Client: How can a small helical binder grip a site where short hydrophobic side chains and polar backbone lie beside charged residues? The target is dihydroneopterin aldolase from the PVC group of bacteria.

Target sequence: MQLELNGLAVACIIGDRPYERTLAQTLRVDLSLTLDAQAARTDALSDTVDYAALTENVRRTLVSAKCWMIERAAKLVLDVCFAEERVQKARVRLVKAGAVAHLESAAVVLEATRAEWRKGVF

Starting binder: SLEDNYSAEEKELFNMSMRQLAKMLKEAESLEELKATLKFLENLAAAMEGMGEKRVRKLRKKIKKKMQ

Here is the predicted structure of the unmutated complex.
């Protein structure tokens, strides 16, 4: 079963330019999470992911981290996803608008299974 | 208030950002720079719904006035 959480907007410090260290920019976060289907069978709250808590954890992580690189921000979001033990695979897409002159946006996509994440490949 | 949903860290981030945007407005010398400043403001306001709405409205008005 796949859960998609799309369009989470996070105001945070991101980037290495001097003006970026004092100006919050908006990262848009899209998550695709592969879960076991247990909640679909049981209708039990303990058998699913608390989506509100997950999105709040992503927001807090990015605000506190003040990342220099969007790739690092994506890795930290991936770690938040795998803190949910029901997540078997996660895809994180982060979009930063106006990252380069004449470029509308830059996006980083990071995808891993739990096994790959545990090995530290990303 | 929607502001009650924001941490002290997020409030400081908003305040720092508004100061930087005011500086960018003051230093802007072209329509392109003013448009970029406005875009940053609107993105901040959308991501931090309810935060400092009066300050956001006032700065938006100043940017649009300078764009005329």
């Amino acid at each position: 079963m796949q859960l998609e959480l799309n369009g989470l907007a996070v105001a945070c410090i991101i980037g290495d330019r001097p003006y970026e260290r004092t100006l919050a920019q908006t990262l848009r976060v899209d998550l695709s999470l592969t879960l076991d289907a247990q909640a679909a069978r049981t209708d039990a709250l303990s058998d699913t992911v608390d989506y509100a808590a997950l999105t709040e954890n992503v927001r807090r992580t990015l605000v506190s981290a003040k990342c220099w690189m969007i790739e690092r921000a994506a890795k930290l979001v991936l770690d938040v996803c795998f803190a949910e033990e029901r997540v078997q695979k996660a895809r994180v897409r982060l979009v930063k608008a106006g990252a380069v002159a004449h470029l509308e946006s830059a996006a980083v996509v990071l995808e891993a299974t739990r096994a790959e994440w545990r090995k530290g490949v990303f | 208030s929607l502001e009650d949903n924001y941490s002290a860290e997020e409030k400081e981030l908003f305040n720092m950002s508004m100061r930087q945007l005011a500086k960018m407005l003051k230093e802007a010398e072209s329509l392109e720079e003013l448009k970029a400043t406005l875009k940053f403001l609107e993105n901040l306001a959308a991501a931090m719904e309810g935060m400092g709405e009066k300050r956001v409205r006032k700065l938006r008005k100043k940017i649009k006035k300078k764009m005329q």

Consultant: It has to reconcile packing with hydrogen bonding and charge. All structures and outcomes here are computed; none is measured.

Client: The first step is p.Leu13Trp. Binder Leu13, in helix 1, rests against target Ile13 and Ala24.

Consultant: The variant is predicted to bind far worse. No reliable binding pose emerges, perhaps because the rigid indole is too bulky here.

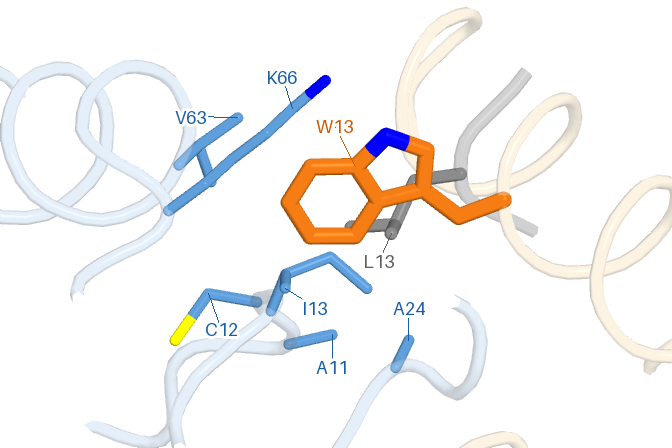
Mutation p.Leu13Trp, with the old side chain gray, the new one orange, and target residues, including Ile13 and Ala24, blue. The close-ups each come from a single predicted structure, whose polar contacts are dashed; the description keeps to bonds found in a majority of the models.

Client: What about p.Ser17Ile? The serine touches target Leu23 and hydrogen-bonds to the backbone of target Ala24.

Consultant: This is expected to reduce affinity greatly, leaving the binder's placement uncertain. Isoleucine lacks the hydroxyl and probably crowds the target loop.

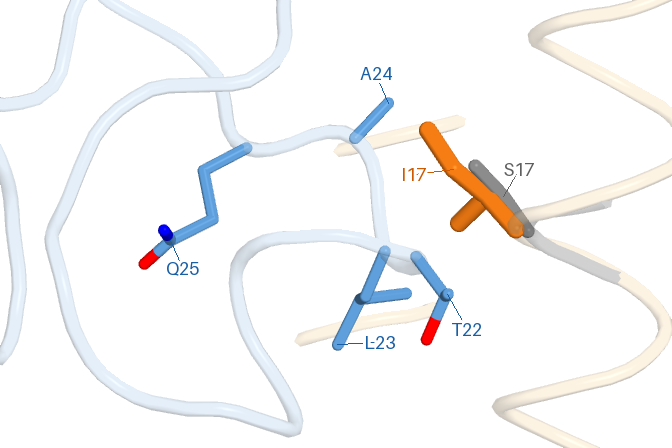
Mutation p.Ser17Ile, overlaid on the earlier pose, beside target Leu23 and Ala24.

Client: And p.Asn5Val, at a loop residue that only grazes target Arg59?

Consultant: It is predicted to be neutral. Valine is just as peripheral, and the starting design stays.

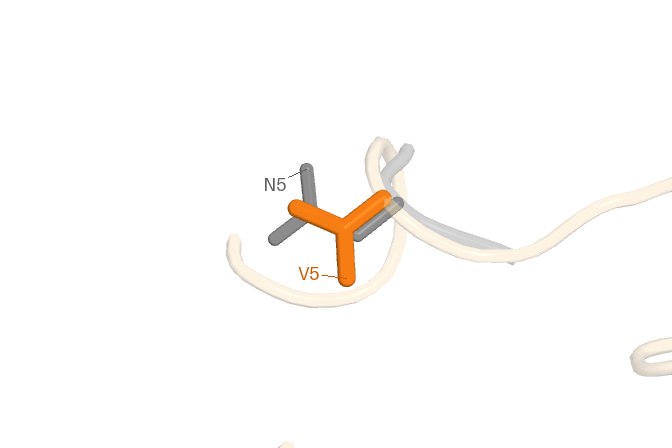
Mutation p.Asn5Val, with no target residue near enough to draw.

Client: Next come p.Leu13Arg, p.Met16Arg, p.Leu21Ala and p.Ala47Ser together. The original residues cover target Ala11, Ile13, Thr22, Leu23, Ala24 and Thr26.

Consultant: The set is predicted to be strongly deleterious, with no dependable pose. Adding charge and removing hydrophobic surface probably spoils the packing, though no single mutation can be blamed.

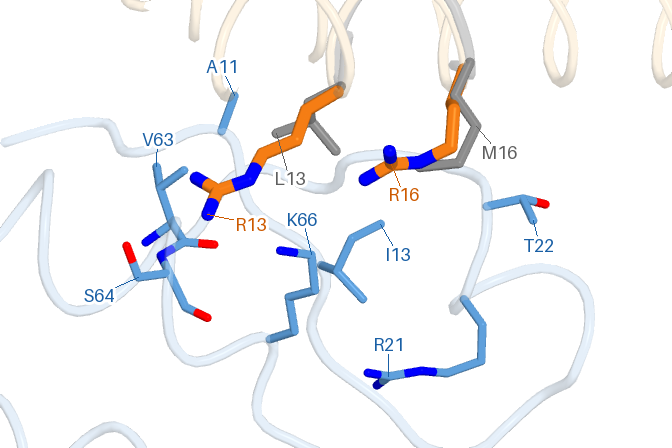
Mutations p.Leu13Arg and p.Met16Arg, overlaid on the earlier pose, near target Ile13 and Thr22.

Client: What does p.Leu13Met do at that leucine facing target Ile13 and Ala24?

Consultant: It is predicted to boost binding greatly, giving the best design so far. Methionine keeps those partners and adds target Ala11 and Cys12, while binder Gln20 gains packing against target Thr22. A slender, flexible chain probably follows this surface better than branched leucine or bulky tryptophan.

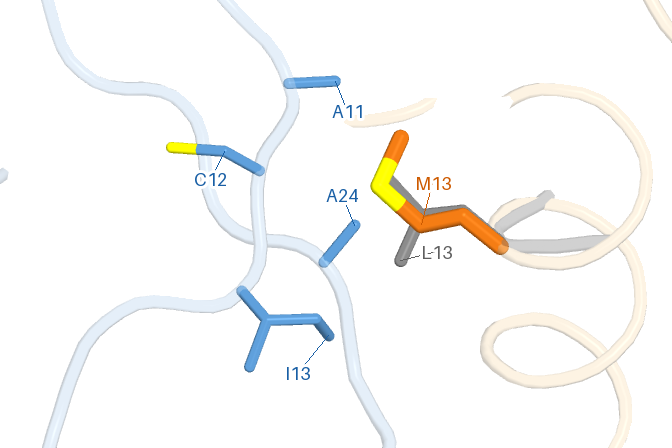
Mutation p.Leu13Met with target Ala11, Cys12, Ile13 and Ala24.

Client: Then p.Glu9Tyr? On the target, this glutamate touches Val63, hydrogen-bonds to Ser64 and forms a salt bridge with Lys66.

Consultant: That design is predicted to bind more weakly, so glutamate stays. Tyrosine finds no lasting contact, and its uncharged ring cannot replace the salt bridge.

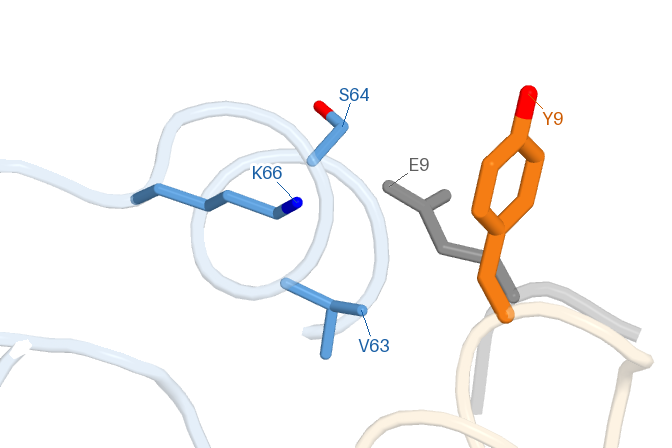
Mutation p.Glu9Tyr with target Val63, Ser64 and Lys66.

Client: In helix 2, p.Ala47Val changes a residue lying against target Ala11 and Thr26.

Consultant: It is predicted to be beneficial and is carried forward. Valine also reaches target Ala9 and Val10. The wider packing apparently outweighs a lost backbone hydrogen bond between binder Asn43 and target Thr26.

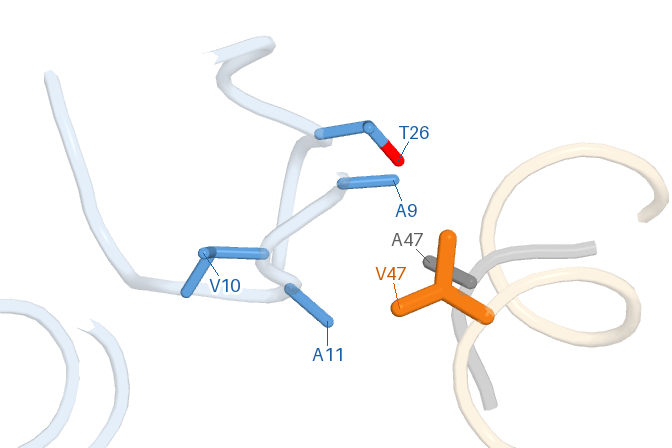
Mutation p.Ala47Val with target Ala9, Val10, Ala11 and Thr26.

Client: Consider p.Glu9Lys, p.Met16Leu, p.Phe40Gln and p.Asn43Thr. On the target, the glutamate meets Val63, Ser64 and Lys66; the methionine, Ile13 and Thr22; and the phenylalanine, Tyr19, Leu23 and Gln25. The asparagine brushes Thr26.

Consultant: Together they are predicted to diminish binding sharply. Of those target partners, lysine keeps only Ser64, leucine Thr22 and glutamine Leu23, while threonine still brushes Thr26. Thinner packing and repulsion from target Lys66 may both contribute.

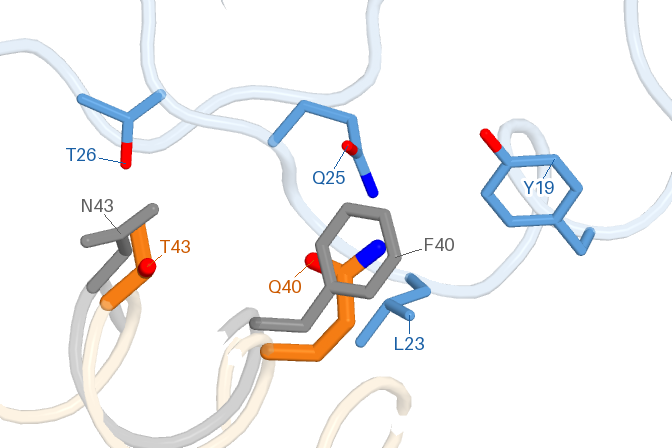
Mutations p.Phe40Gln and p.Asn43Thr with target Tyr19, Leu23, Gln25 and Thr26.

Client: Another step combines p.Glu9Gln, p.Phe40Met and p.Asn43Thr, from those same contacts, with p.Val47Ile, where valine covers target Ala9, Val10, Ala11 and Thr26.

Consultant: The result is predicted to bind much more weakly. The links to target Ser64 and Lys66 go, methionine misses target Gln25, and isoleucine retains only target Ala11 and Thr26. Their separate costs are unknown.

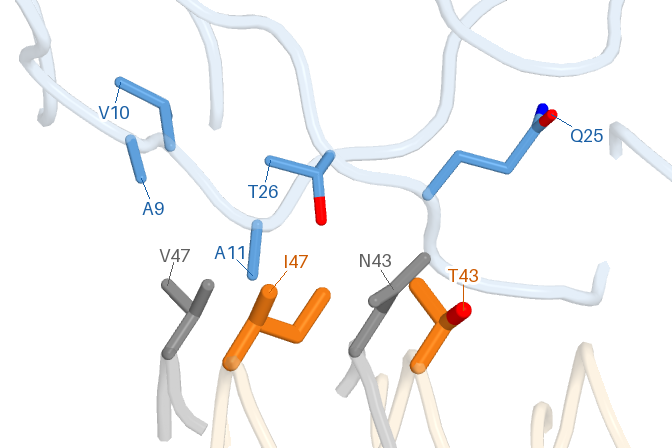
Mutations p.Val47Ile and p.Asn43Thr near target Ala9, Ala11 and Thr26.

Client: How about p.Ser17Tyr? Besides meeting target Leu23 and Ala24, the serine now shares a backbone-to-backbone hydrogen bond with target Thr22.

Consultant: It is predicted to be highly deleterious, and no convincing complex forms. As with isoleucine, a larger residue probably prevents close approach to the loop.

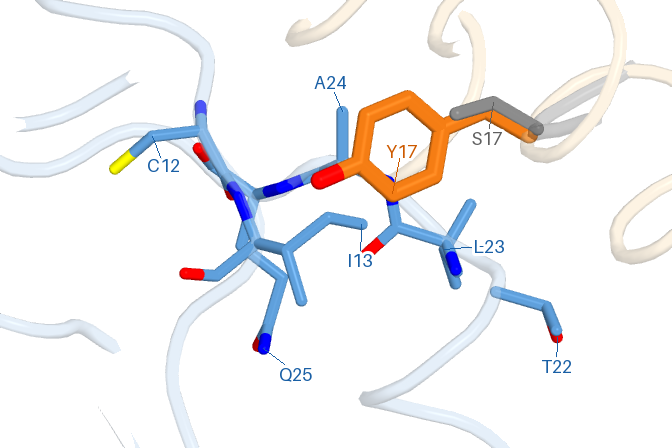
Mutation p.Ser17Tyr, overlaid on the earlier pose, near target Thr22, Leu23 and Ala24.

Client: And p.Glu10Leu, where glutamate forms a salt bridge with target Arg59?

Consultant: That is expected to reduce affinity. Leucine hardly reaches the arginine, and binder Met13 loses contact with target Ile13. The charge pair may help seat the helix.

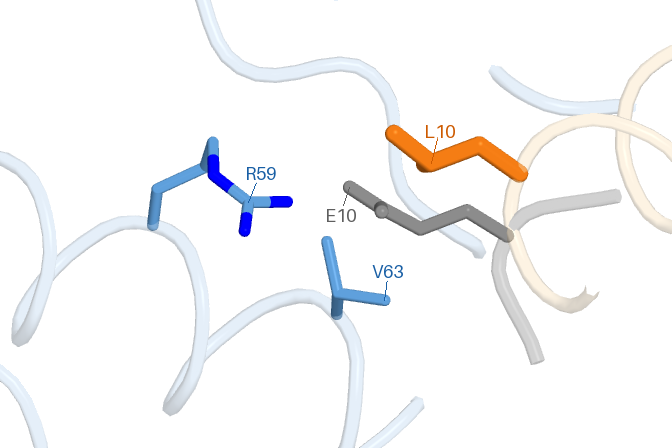
Mutation p.Glu10Leu with target Arg59 and Val63.

Client: What of p.Phe40His, at the ring against target Tyr19, Leu23 and Gln25?

Consultant: The swap is predicted to be neutral and is not kept. Histidine touches only target Leu23, but binder Glu9 and Glu10 gain packing on target Ser64 and Val63, respectively, which may compensate.

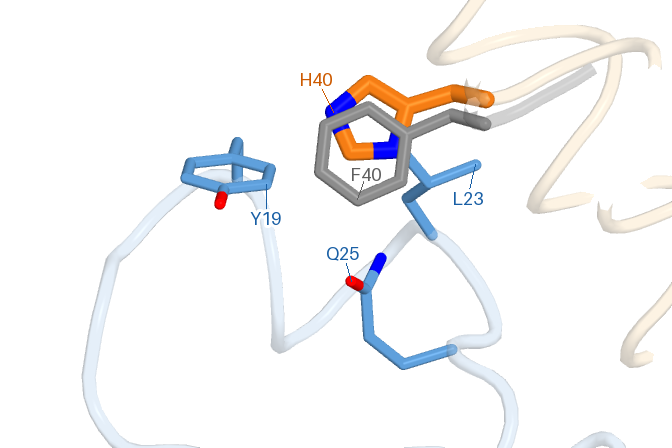
Mutation p.Phe40His with target Tyr19, Leu23 and Gln25.

Client: In helix 3, p.Arg57Lys changes a residue without a steady target partner.

Consultant: It is predicted to leave binding about the same. Lysine preserves the charge and also stays off the interface.

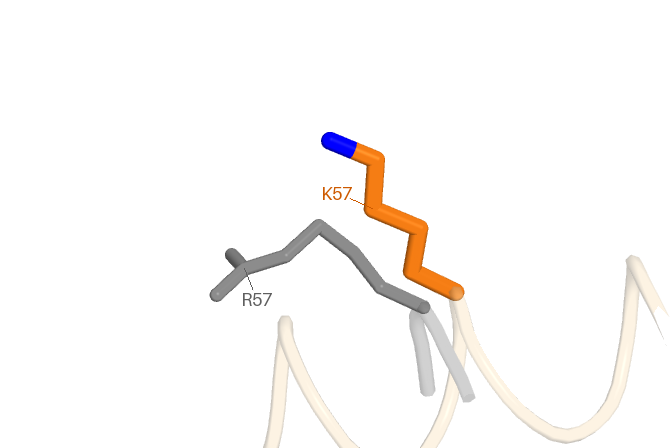
Mutation p.Arg57Lys, with no target residue near enough to draw.

Client: Now take p.Met13Leu, p.Arg19Lys, p.Leu25Pro and p.Ala46Glu. Only the methionine has steady target partners: Ala11, Cys12, Ile13 and Ala24.

Consultant: This combination is predicted to bind far worse. Binder Glu46 gains a salt bridge with target Arg28, but Leu13 gives up target Ala11 and Cys12. The earlier comparison at position 13 suggests that this reversal is costly, and proline may also distort helix 1.

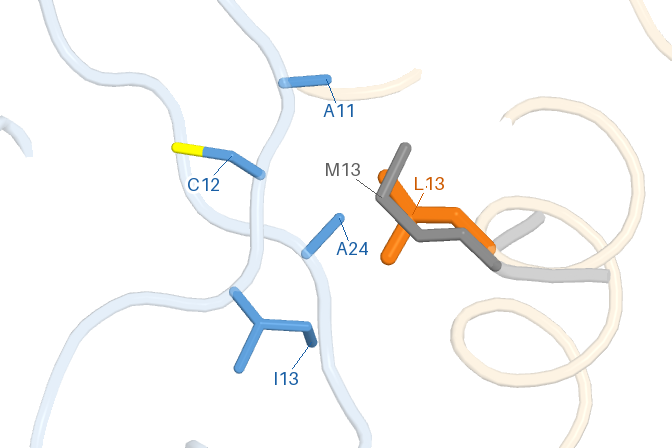
Mutation p.Met13Leu with target Ala11, Cys12, Ile13 and Ala24.

Client: What happens with p.Val47Trp, at the valine over target Ala9, Val10, Ala11 and Thr26?

Consultant: It is predicted to diminish binding severely. Tryptophan retains only target Ala11, which binder Met48 no longer touches. The space seems to fit valine but not a large ring.

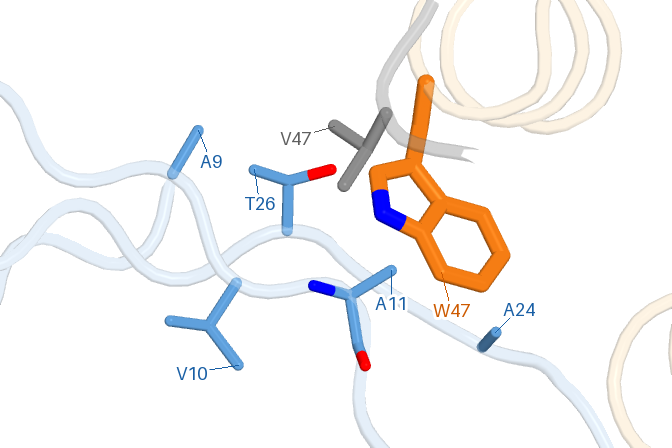
Mutation p.Val47Trp near target Ala9, Val10, Ala11 and Thr26.

Client: Next are p.Lys39Arg, p.Phe40His, p.Asn43Asp and p.Ala46Glu. The phenylalanine meets target Tyr19, Leu23 and Gln25, the asparagine grazes target Thr26, and the others lack steady contacts.

Consultant: This variant is predicted to bind more tightly and becomes the best design so far. Binder His40 touches target Leu23, Asp43 and Glu46 merely skim target Thr26 and Arg28, respectively, and Arg39 has no steady partner. These contacts do not explain the gain, and histidine alone is predicted to be neutral.

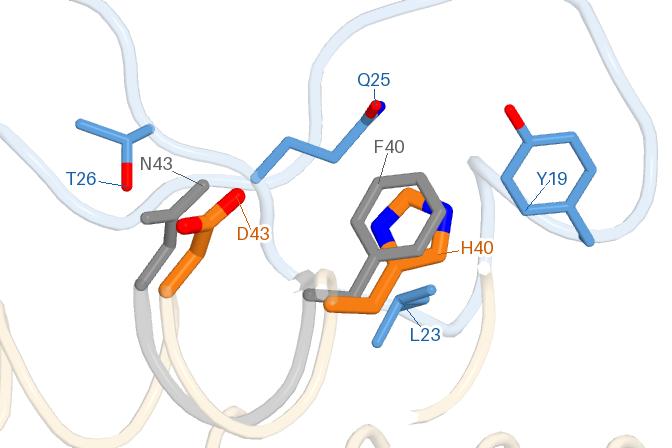
Mutations p.Phe40His and p.Asn43Asp with target Tyr19, Leu23, Gln25 and Thr26.

Client: And p.Ser1Asn, p.Leu2Asn, p.Gln20His and p.Glu29Lys? Only the glutamine engages the target, touching Tyr19, Thr22 and Leu23 and hydrogen-bonding to Thr22.

Consultant: The group is predicted to be neutral and is not adopted. Histidine reproduces those contacts, which may explain the tolerance, although binder Ser17 loses its bond to target Thr22 and binder Met24 leaves target Leu23.

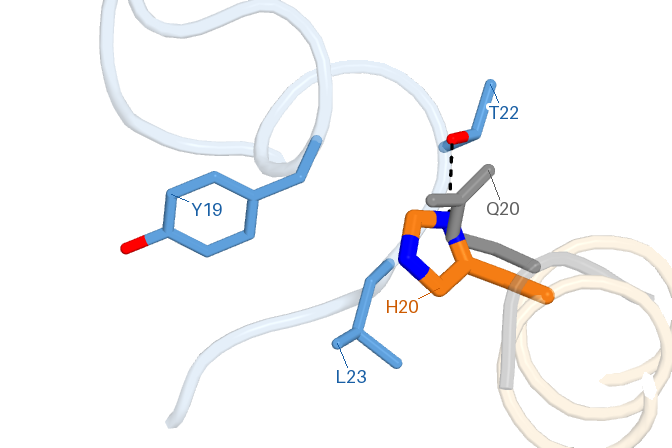
Mutation p.Gln20His with target Tyr19, Thr22 and Leu23.

Client: How does p.Leu44Tyr fare? The leucine scarcely reaches target Ala24.

Consultant: It is predicted to bind worse. Tyrosine settles against that alanine, but binder Met13 loses target Ile13, so the ring may disturb neighbouring packing.

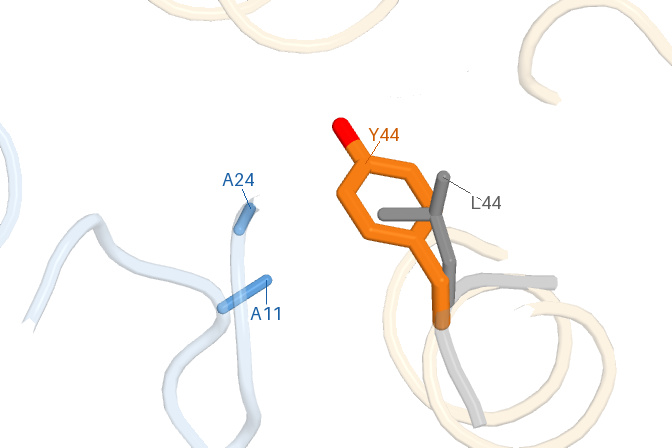
Mutation p.Leu44Tyr with target Ala11 and Ala24.

Client: What about p.Met13Arg, p.Ser17Thr, p.Gln20His and p.His40Asn? The existing residues cover target Ala11 through Ile13, Tyr19, and Thr22 through Ala24.

Consultant: They are expected to reduce affinity greatly, and no trustworthy pose remains. Charge at position 13 and branching at 17 are plausible causes, but neither is isolated.

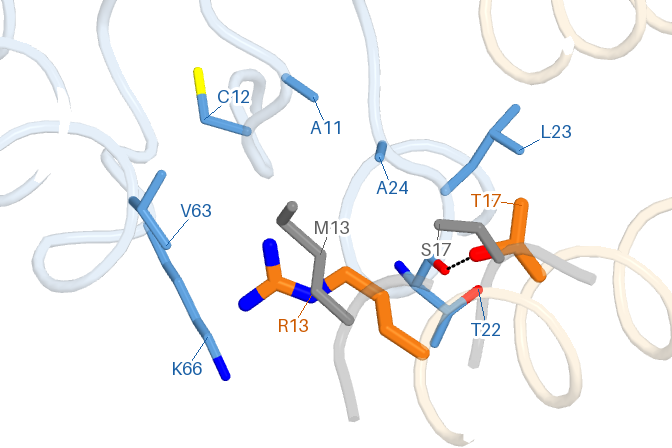
Mutations p.Met13Arg and p.Ser17Thr near target Ala11, Cys12, Thr22, Leu23 and Ala24.

Client: Which design comes out best overall?

Consultant: The one carrying p.Leu13Met, p.Ala47Val, p.Lys39Arg, p.Phe40His, p.Asn43Asp and p.Ala46Glu. It is predicted to bind far better than the start, with a confidently modelled interface.

Final binder: SLEDNYSAEEKEMFNMSMRQLAKMLKEAESLEELKATLRHLEDLAEVMEGMGEKRVRKLRKKIKKKMQ

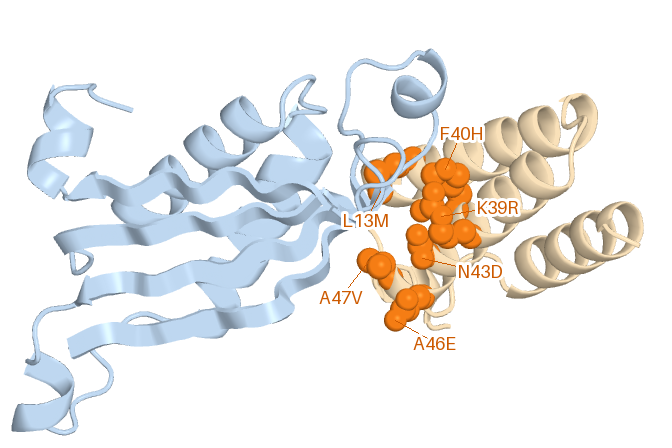
The final complex, with the target pale blue, the binder pale orange and the changed side chains as orange spheres.

Client: So what does this target want from a binder?

Consultant: The predictions favor closely fitted hydrophobic side chains: flexible methionine at binder position 13 against target Ala11, Cys12, Ile13 and Ala24, and compact valine at 47 over the target's strands. They favor small serine at 17, bonding to the target loop's backbone, and glutamates at 9 and 10 opposite target Lys66 and Arg59.

Binder Met16, Gln20, Leu21, Met24 and His40 complete the packing around target Thr22 and Leu23. Position 40 accepts phenylalanine or histidine, and 20 appears to tolerate histidine. The predictions argue against large rings at 13, 17, 44 or 47, branching at 17 and removal of either salt bridge. Less certainly, since the evidence comes from combined mutations, they also discourage arginine in the hydrophobic patch and proline within helix 1.